The binder covers a surface of Pcc1, a transcription factor from Asgard archaea, made of an exposed β-strand edge and the helix beside it. In the starting design, the binder's second strand pairs with that edge, while its first helix lies against the target helix.

Target sequence: MPIHKKQSGPIISCQANLELDFENSTTAQLVLEALLPESDSIPSDRAIATLSAKGSILSIDITASDLTALRASMNSYLAWASSCQRALELLDASP

Starting binder: NSKKADLFMSEEELDAFMDVAEEIGKELGSVRFILDFNGIKISVVFETEDGEEAEDEEDREEIGNRLLRERFERRMAELAAQ

A model of the two together, with the target as the first chain:
């Protein structure tokens, strides 16, 4: 007997967690501090983010009302975190 | 020889992941998707209106993540061929 599966209803909320391992607790803390103002100063009714750091890992928890908002928020935080890491690497590489 | 750390996903890579997860979520319902990629671990869960899940949710999650890895790898190969 063939399996008849129904598609799920529409998506009403989305959650994501990003764990970025900087391999260095100082770096993770610095990036956290750089990104916190963004998460606190631009609350959106479509996406909310909570940031924390434990050891060398920065954790970003995002709740959004739809996939477009979730995707945009994830991309923004990844881009900002990468920019912060790049800046720290340039400071570390300069004689 | 300083390597720029590619510890994170590009926008195109993340978009490919999200596209595949959305496709599978529409087929299988609410599933937690997990991907380890270049020093980042991503977990995504979609919530839907219904609760009409008639089948074993443990099997659905395992099947969903297997499909995710297969389809994501295919999308990554397509991006590399551009």
């Amino acid at each position: 007997m063939p399996i008849h599966k129904k598609q799920s209803g529409p998506i009403i909320s989305c959650q994501a967690n990003l764990e970025l391992d900087f391999e260095n607790s100082t770096t993770a803390q610095l990036v956290l501090e750089a990104l916190l103002p963004e998460s606190d100063s631009i609350p959106s009714d479509r996406a909310i983010a909570t940031l924390s750091a434990k050891g060398s890992i920065l954790s970003i928890d995002i709740t959004a009302s739809d996939l477009t908002a979730l995707r945009a928020s994830m991309n923004s935080y990844l881009a900002w975190a990468s920019s912060c890491q790049r800046a720290l690497e340039l400071l570390d590489a300069s004689p | 020889n300083s390597k720029k750390a590619d510890l994170f996903m590009s926008e195109e890579e993340l978009d490919a992941f999200m596209d595949v997860a959305e496709e599978i979520g529409k087929e299988l319902g609410s599933v937690r998707f997990i991907l380890d990629f270049n020093g980042i671990k991503i977990s995504v869960v979609f919530e839907t209106e219904d609760g009409e899940e008639a089948e074993d949710e443990e099997d659905r999650e395992e099947i969903g993540n297997r499909l995710l890895r297969e389809r994501f790898e295919r999308r990554m190969a397509e991006l590399a061929a551009q």

All structures and binding outcomes here come from computation, not measurement. Mutations always refer to the binder, and Pcc1 residues are marked as the target's.

## Variant 1

In K4E+M18A+I42V+S43D, Met18 starts against target Leu70, Arg71 and Met74, Ile42 against target Leu18, and Ser43 backbone-paired with target Asn17. Lys4 has no steady contact. Predicted binding is far weaker, and no reliable pose emerges. Trimming two hydrophobic side chains at once plausibly hollows out the interface.

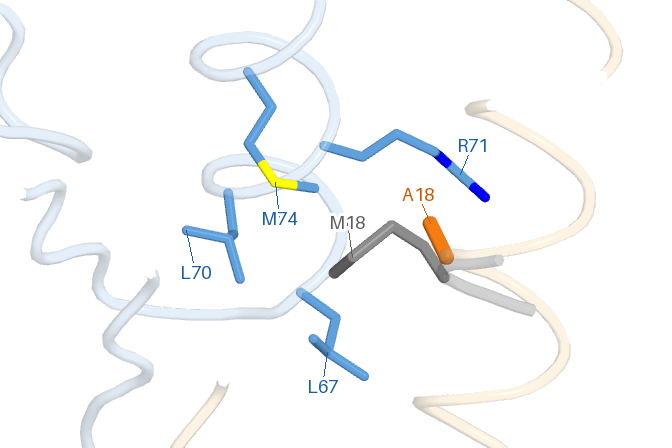
M18A beside target Leu67, Leu70, Arg71 and Met74, with the old side chain gray, the new one orange and target residues blue. These views use one predicted model apiece and draw its polar contacts as dashes; the discussion ignores those that don't recur across predictions.

## Variant 2

L14H+E22F+E52D+E55D changes Leu14, which rests on target Met74 and Asn75, Glu22, which lies against target Leu67, and two loop residues without steady contacts. The set is expected to hurt badly. His14 hydrogen-bonds to target Asn75 and reaches Leu78, and Phe22 adds target Leu70, but Met18 and Ile40 lose those same leucines. The new rings may simply displace existing packing.

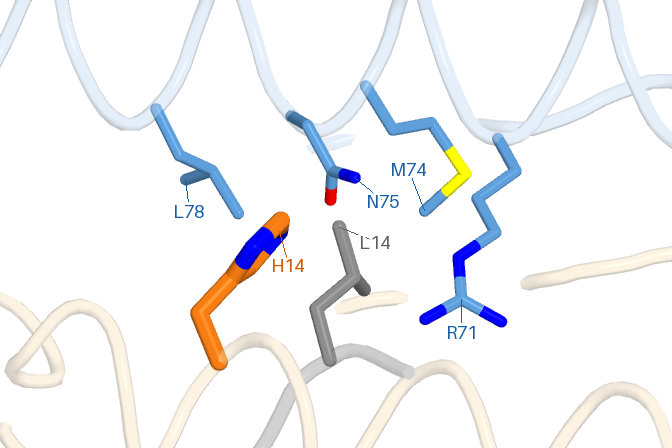
L14H with target Arg71, Met74, Asn75 and Leu78.

## Variant 3

Before M9W+K41N+E53H, Met9 grazes target Leu78, Lys41 pairs through its backbone with target Glu19, and Glu53 has no lasting partner. The combination is predicted to be very damaging. Trp9 settles on target Leu78 and Asn41 keeps the pairing, while Thr48 loses target Pro10. These small shifts do not explain so large a drop.

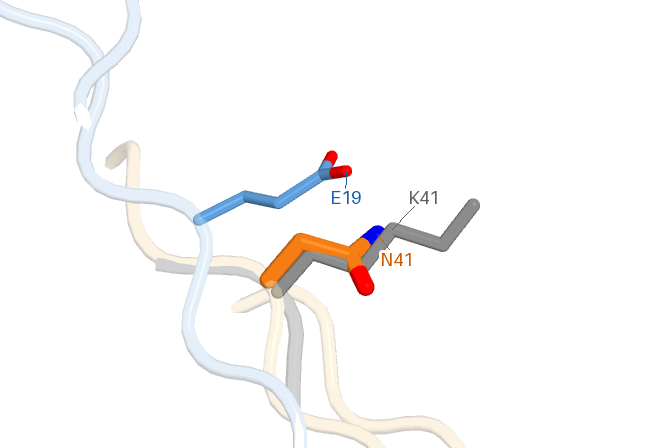
K41N beside target Glu19.

## Variant 4

E11Y+E22M+E49I replaces three glutamates: Glu11 on target Asn75, Glu22 on target Leu67, and Glu49, which contacts target Pro10 and Ile12 and makes a backbone bond to the proline. Binding is predicted to weaken sharply. Met22 keeps its contact, but Tyr11 finds no steady partner and Ile49 loses the backbone bond. Packing on target Leu70 and Leu78 also goes, suggesting a generally looser fit.

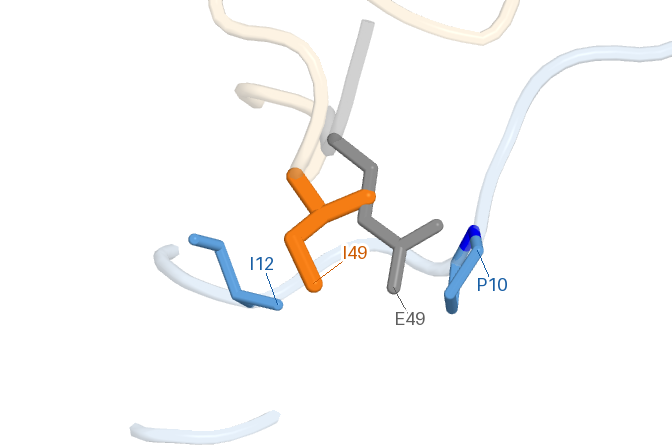
E49I with target Pro10 and Ile12.

## Variant 5

F8M+M18E+L28I+E49I alters Phe8, which sits on target Leu20 and Phe22, along with Met18 on the target helix, Glu49 by target Pro10, and Leu28, which has no steady contact. The modelled binding is much weaker, with no trustworthy pose. A charge at position 18 would face the greasy target Leu70 and Met74, a likely cost, though not one tested alone.

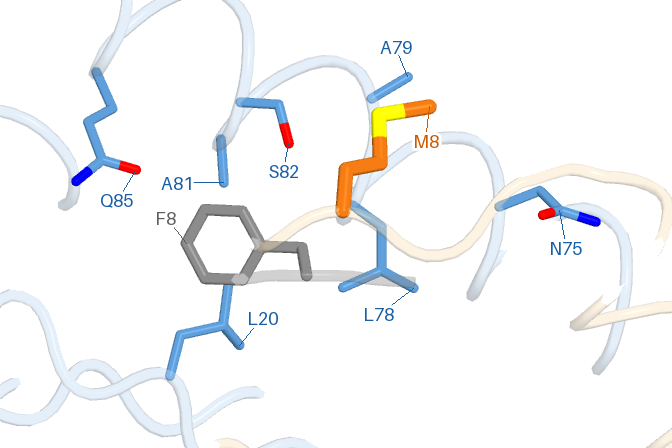
F8M laid onto the earlier pose, near target Leu20, Leu78, Ala81 and Ser82.

## Variant 6

In F8L+L28V+I40S+F46Y, Ile40 begins against target Leu18, Leu20 and Leu78, and Phe46 against target Ile11, Cys14 and Leu67; Phe8 and Leu28 are as before. These mutations are expected to hurt severely. Tyr46 keeps its contacts, but Leu8 holds none. Ser40 bonds to the backbone of target Asp21 and gives up Leu18 and Leu78, probably a poor exchange for hydrophobic burial.

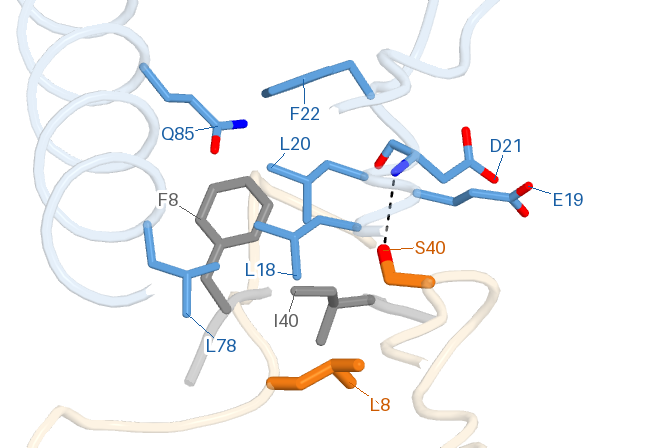
F8L and I40S with target Leu18, Leu20, Asp21, Phe22 and Leu78.

## Variant 7

F8T+S43Q+V45T+D50Y changes Phe8 again, the strand residues paired with target Asn17 and Gln15, and Asp50, which touches target Ser8 and bonds to the Gly9 backbone. The set is predicted to be tolerated, with little change. Gln43 and Thr45 keep their pairing, which needs only main-chain atoms, and Tyr50 rests on target Gly9. Thr8 leaves target Phe22, but binder Leu7 moves in and may compensate.

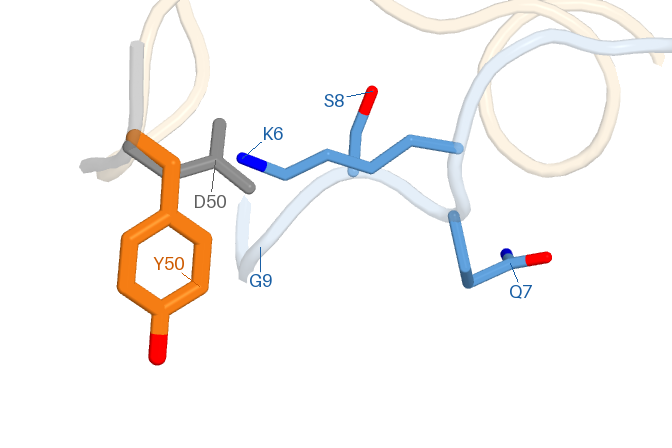
D50Y beside target Lys6, Gln7, Ser8 and Gly9.

## Variant 8

K4D+G29R+S43W+D50R involves the unengaged Lys4, Gly29 just brushing target Ser8, Ser43 opposite target Asn17, and Asp50 on target Ser8 and Gly9. Predicted binding falls steeply. Trp43 adds packing on target Asn17, but Arg50 has no steady contact and Thr48 loses target Ser8 and Pro10. The arginines may sit poorly near the target's lysine-bearing N-terminal loop.

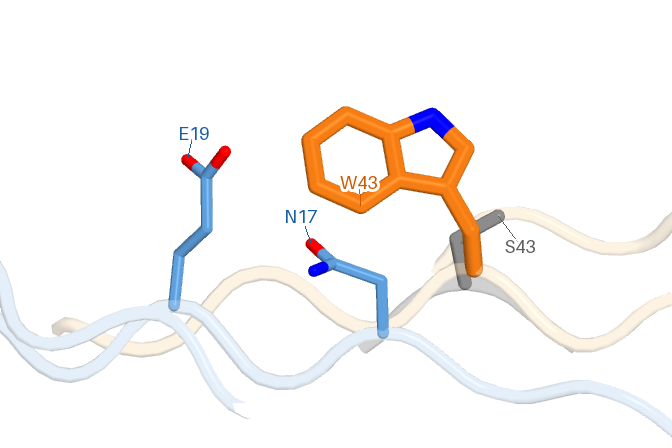
S43W with target Asn17 and Glu19.

## Variant 9

With A5G+S43Q+E49I+E52G, Ser43 and Glu49 change again at target Asn17 and Pro10. Ala5 only skims target Gln85 and Glu89, and Glu52 has no steady contact. The prediction is essentially unchanged. Gln43 stays paired, and this time Ile49 keeps both the backbone bond and the packing, so isoleucine here is unlikely to explain variants 4 and 5 by itself.

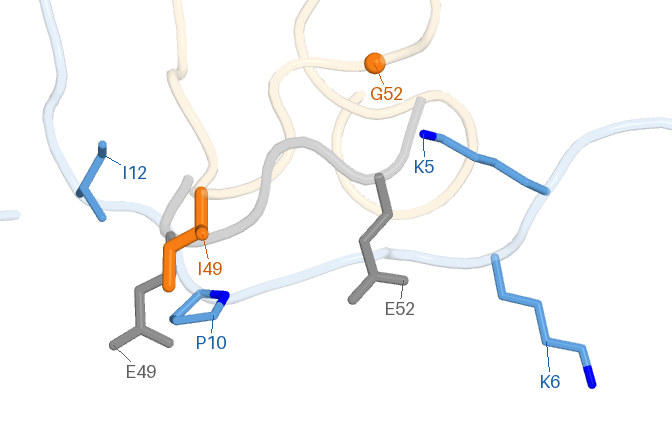
E49I and E52G with target Lys5, Lys6, Pro10 and Ile12.

## Variant 10

In K3P+F8M+G39S+V44Y, Lys3 starts loosely near target Glu89, Phe8 on target Leu20 and Phe22, and Gly39 backbone-bonded to target Asp21. Val44 lightly touches target Gln15, Ala16, Leu70 and Met74. The result is predicted to be highly damaging. Met8 adds target Ala81 and Ser82, and Ser39 keeps its bond. Tyr44 reaches target Leu67 and Leu70, but its bulk may wedge the surfaces apart, as Ile40 loses target Leu78.

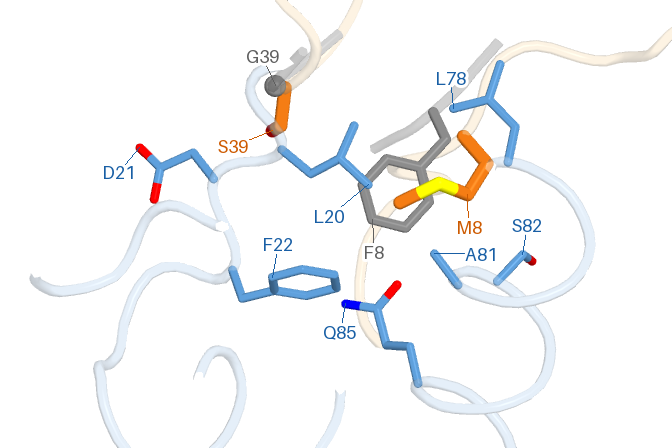
F8M and G39S with target Leu20, Asp21, Phe22, Ala81 and Ser82.

## Variant 11

E11A+K41R+V45I+D50N changes residues that meet target Asn75, Glu19, Gln15 and the Ser8–Gly9 loop, respectively. It is expected neither to help nor to hurt. Arg41 and Ile45 preserve the strand pairing, while Ala11 and Asn50 retain only glancing contact. The two lost acidic side chains therefore seem dispensable.

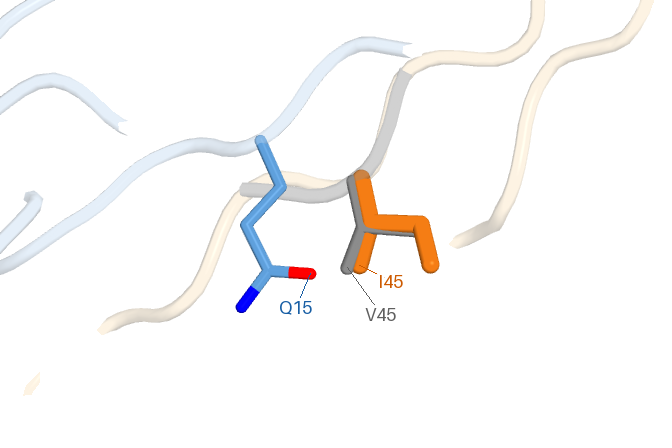
V45I beside target Gln15.

## Variant 12

A5E+L14I+E47G alters Ala5 near target Gln85, Leu14 on target Met74 and Asn75, and Glu47, which pairs with target Ile12 and Ser13 and makes a further hydrogen bond to the serine. Predicted binding is much weaker. Glu5 gains a salt bridge to target Arg86 and Ile14 reaches target Leu78, but Gly47 loses its bonds to target Ser13. A flexible glycine probably frays this end of the strand.

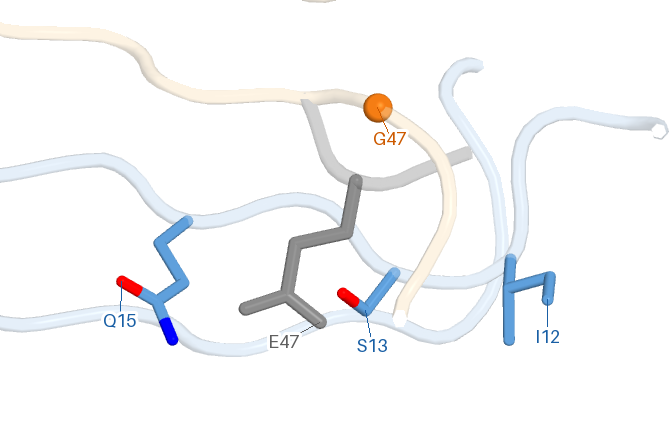
E47G with target Ile12, Ser13 and Gln15.

## Variant 13

Ahead of K26V+I42T+T48V, Lys26 grazes target Gln7 and Ser8, Ile42 lies on target Leu18, and Thr48 runs along target Ser8 to Ile11. The trio is expected to hurt greatly. The binder shifts: Thr42 leaves target Leu18, Val48 holds only target Ile11, and Phe8 and Leu14 lose hydrophobic partners. A smaller, polar residue at position 42 may remove an anchor that sets the strand's register.

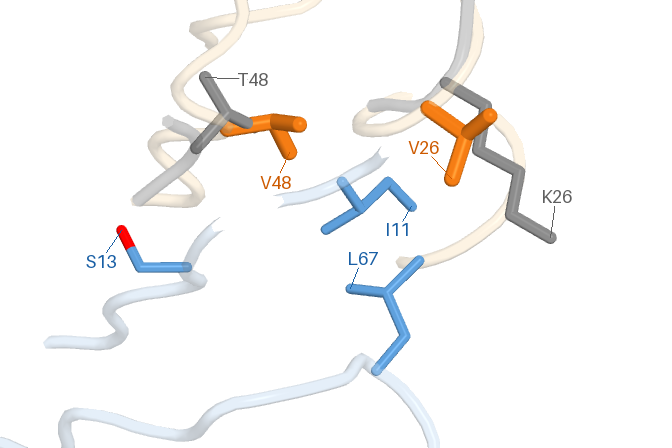
T48V and K26V near target Ile11, Ser13 and Leu67, with the old binder laid onto the new pose.

## Variant 14

G25K+K26E+G39R+T48V changes Gly25 and Lys26, both marginally touching target Ser8, Gly39, backbone-bonded to target Asp21, and Thr48 on the target's N-terminal loop. Predicted binding is stronger, and this becomes the best design so far, with all four mutations carried forward.

Arg39 keeps the backbone bond and adds a salt bridge to target Glu23. Lys25 lies against target Ile11, Val48 covers target Gly9, Pro10 and Ile11, and Glu26 has no steady contact. New contacts at both ends of the paired strand may outweigh the loss of packing on target Leu70 and Cys14, though no mutation is isolated. T48V alone now looks an unlikely cause of variant 13's drop.

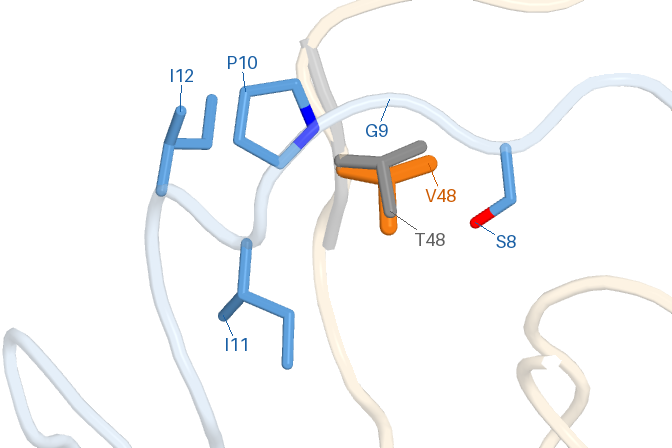
T48V against target Ser8, Gly9, Pro10, Ile11 and Ile12.

## Variant 15

On that new background, K41R+S43T+G51E changes the residues paired with target Glu19 and Asn17, plus Gly51, which skims target Gln7. The set is predicted to be advantageous, and all three mutations join the best design so far. Pairing is unchanged and Glu51 has no steady partner, but Lys25 now hydrogen-bonds to target Ser8 and the Gly9 backbone, and Glu47 rests on target Ile12. The gain may be indirect, perhaps because β-branched threonine steadies the strand.

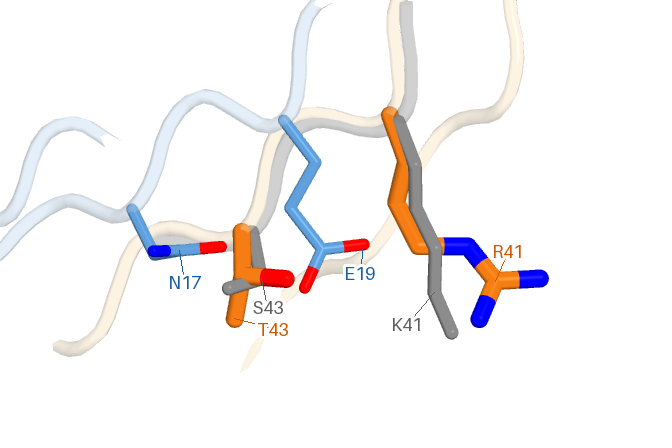
K41R and S43T opposite target Asn17 and Glu19.

## Variant 16

In M18Y+I40N+T43Y+D59M, Met18 begins on target Arg71 and Met74, Ile40 on target Leu18 and Leu20, Thr43 paired with target Asn17, and Asp59 just touching target Ile3. Binding is predicted to be far weaker than for the best design so far. Tyr18 keeps its partners and Tyr43 adds packing, but Leu14 loses target Met74 and Glu22 loses a salt bridge to target Arg71. Asn40, like serine earlier, trades target Leu18 for a backbone bond to Asp21, again suggesting that this site needs a hydrophobic residue.

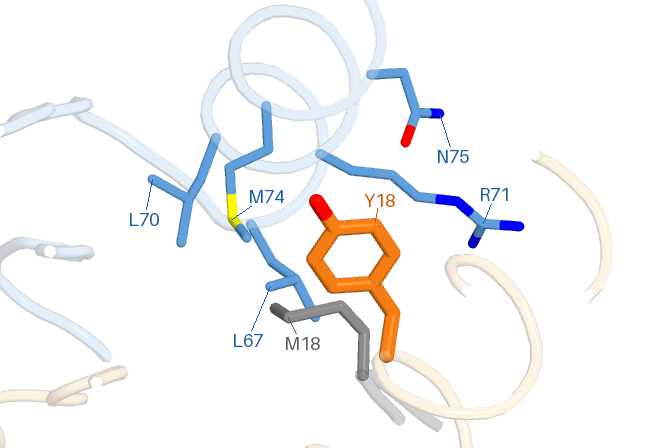
M18Y with target Leu67, Leu70, Arg71, Met74 and Asn75.

## Variant 17

I40L+R41K+F46L+D56E changes Ile40 on target Leu18 and Leu20, Arg41 opposite target Glu19, Phe46 on target Ile11 and Leu67, and Asp56 on target Ile3. These conservative swaps are expected to hurt. Leu40 adds target Leu78 and Lys41 stays paired, but Leu46 trades target Ile11 for Cys14, Glu56 loses its contact, and Lys25 loses its hydrogen bonds. A weaker hold on the target's N-terminal loop is the likely cost.

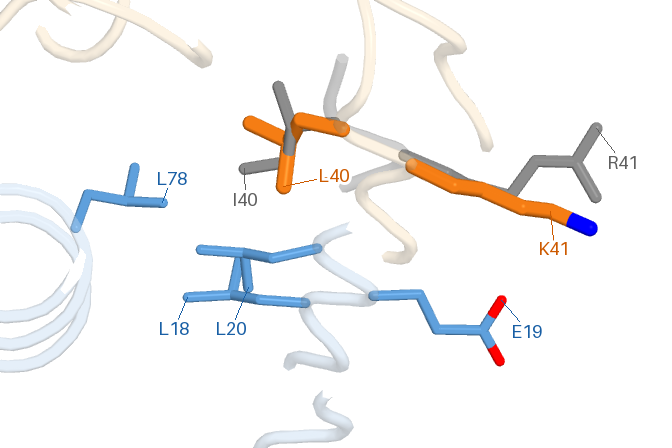
I40L and R41K with target Leu18, Glu19, Leu20 and Leu78.

## What the target wants

The best design overall is variant 15, carrying G25K+K26E+G39R+K41R+S43T+T48V+G51E. Its predicted binding is far stronger than the starting design's, and its interface is modelled with confidence.

Final binder: NSKKADLFMSEEELDAFMDVAEEIKEELGSVRFILDFNRIRITVVFEVEDEEEAEDEEDREEIGNRLLRERFERRMAELAAQ

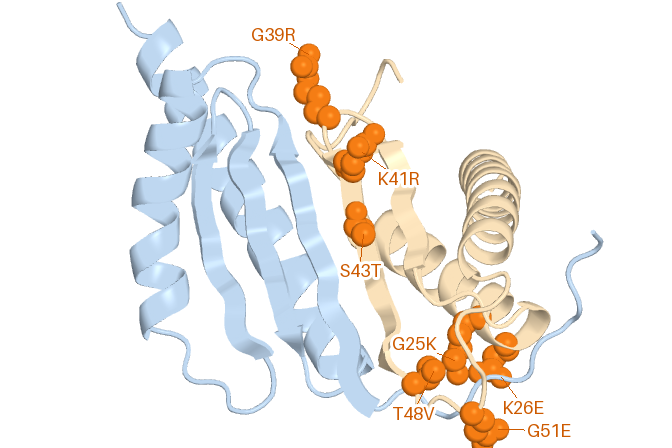
The final complex, with the target pale blue, the binder pale orange and side chains that differ from the start as orange spheres.

Since mutations always came in groups, preferences at single positions are inferences. The predictions favor unbroken backbone pairing from binder positions 39 to 49 along target Asp21 to Pro10. Hydrophobic side chains carry the packing: Ile40 and Ile42 on target Leu18, Phe46 on target Ile11 and Leu67, and Leu14 and Met18 on target Met74. Binder Asp15, Asp19 and Glu22 supply negative charge around target Arg71.

At the ends of the site, the predictions favor Arg39 by target Glu23, and Lys25 and Val48 against the target's N-terminal loop. Binder positions 8, 11, 45, 49 and 50 accept some variation, while 41 takes lysine or arginine, and 43 takes serine, glutamine or threonine.

The changes to avoid are those that accompany weaker predicted binding: small or polar replacements at 18, 40 and 42, glycine within the paired strand, and large rings at 18, 22, 43 or 44. An added contact seems to be worth little if it disturbs the packing already there.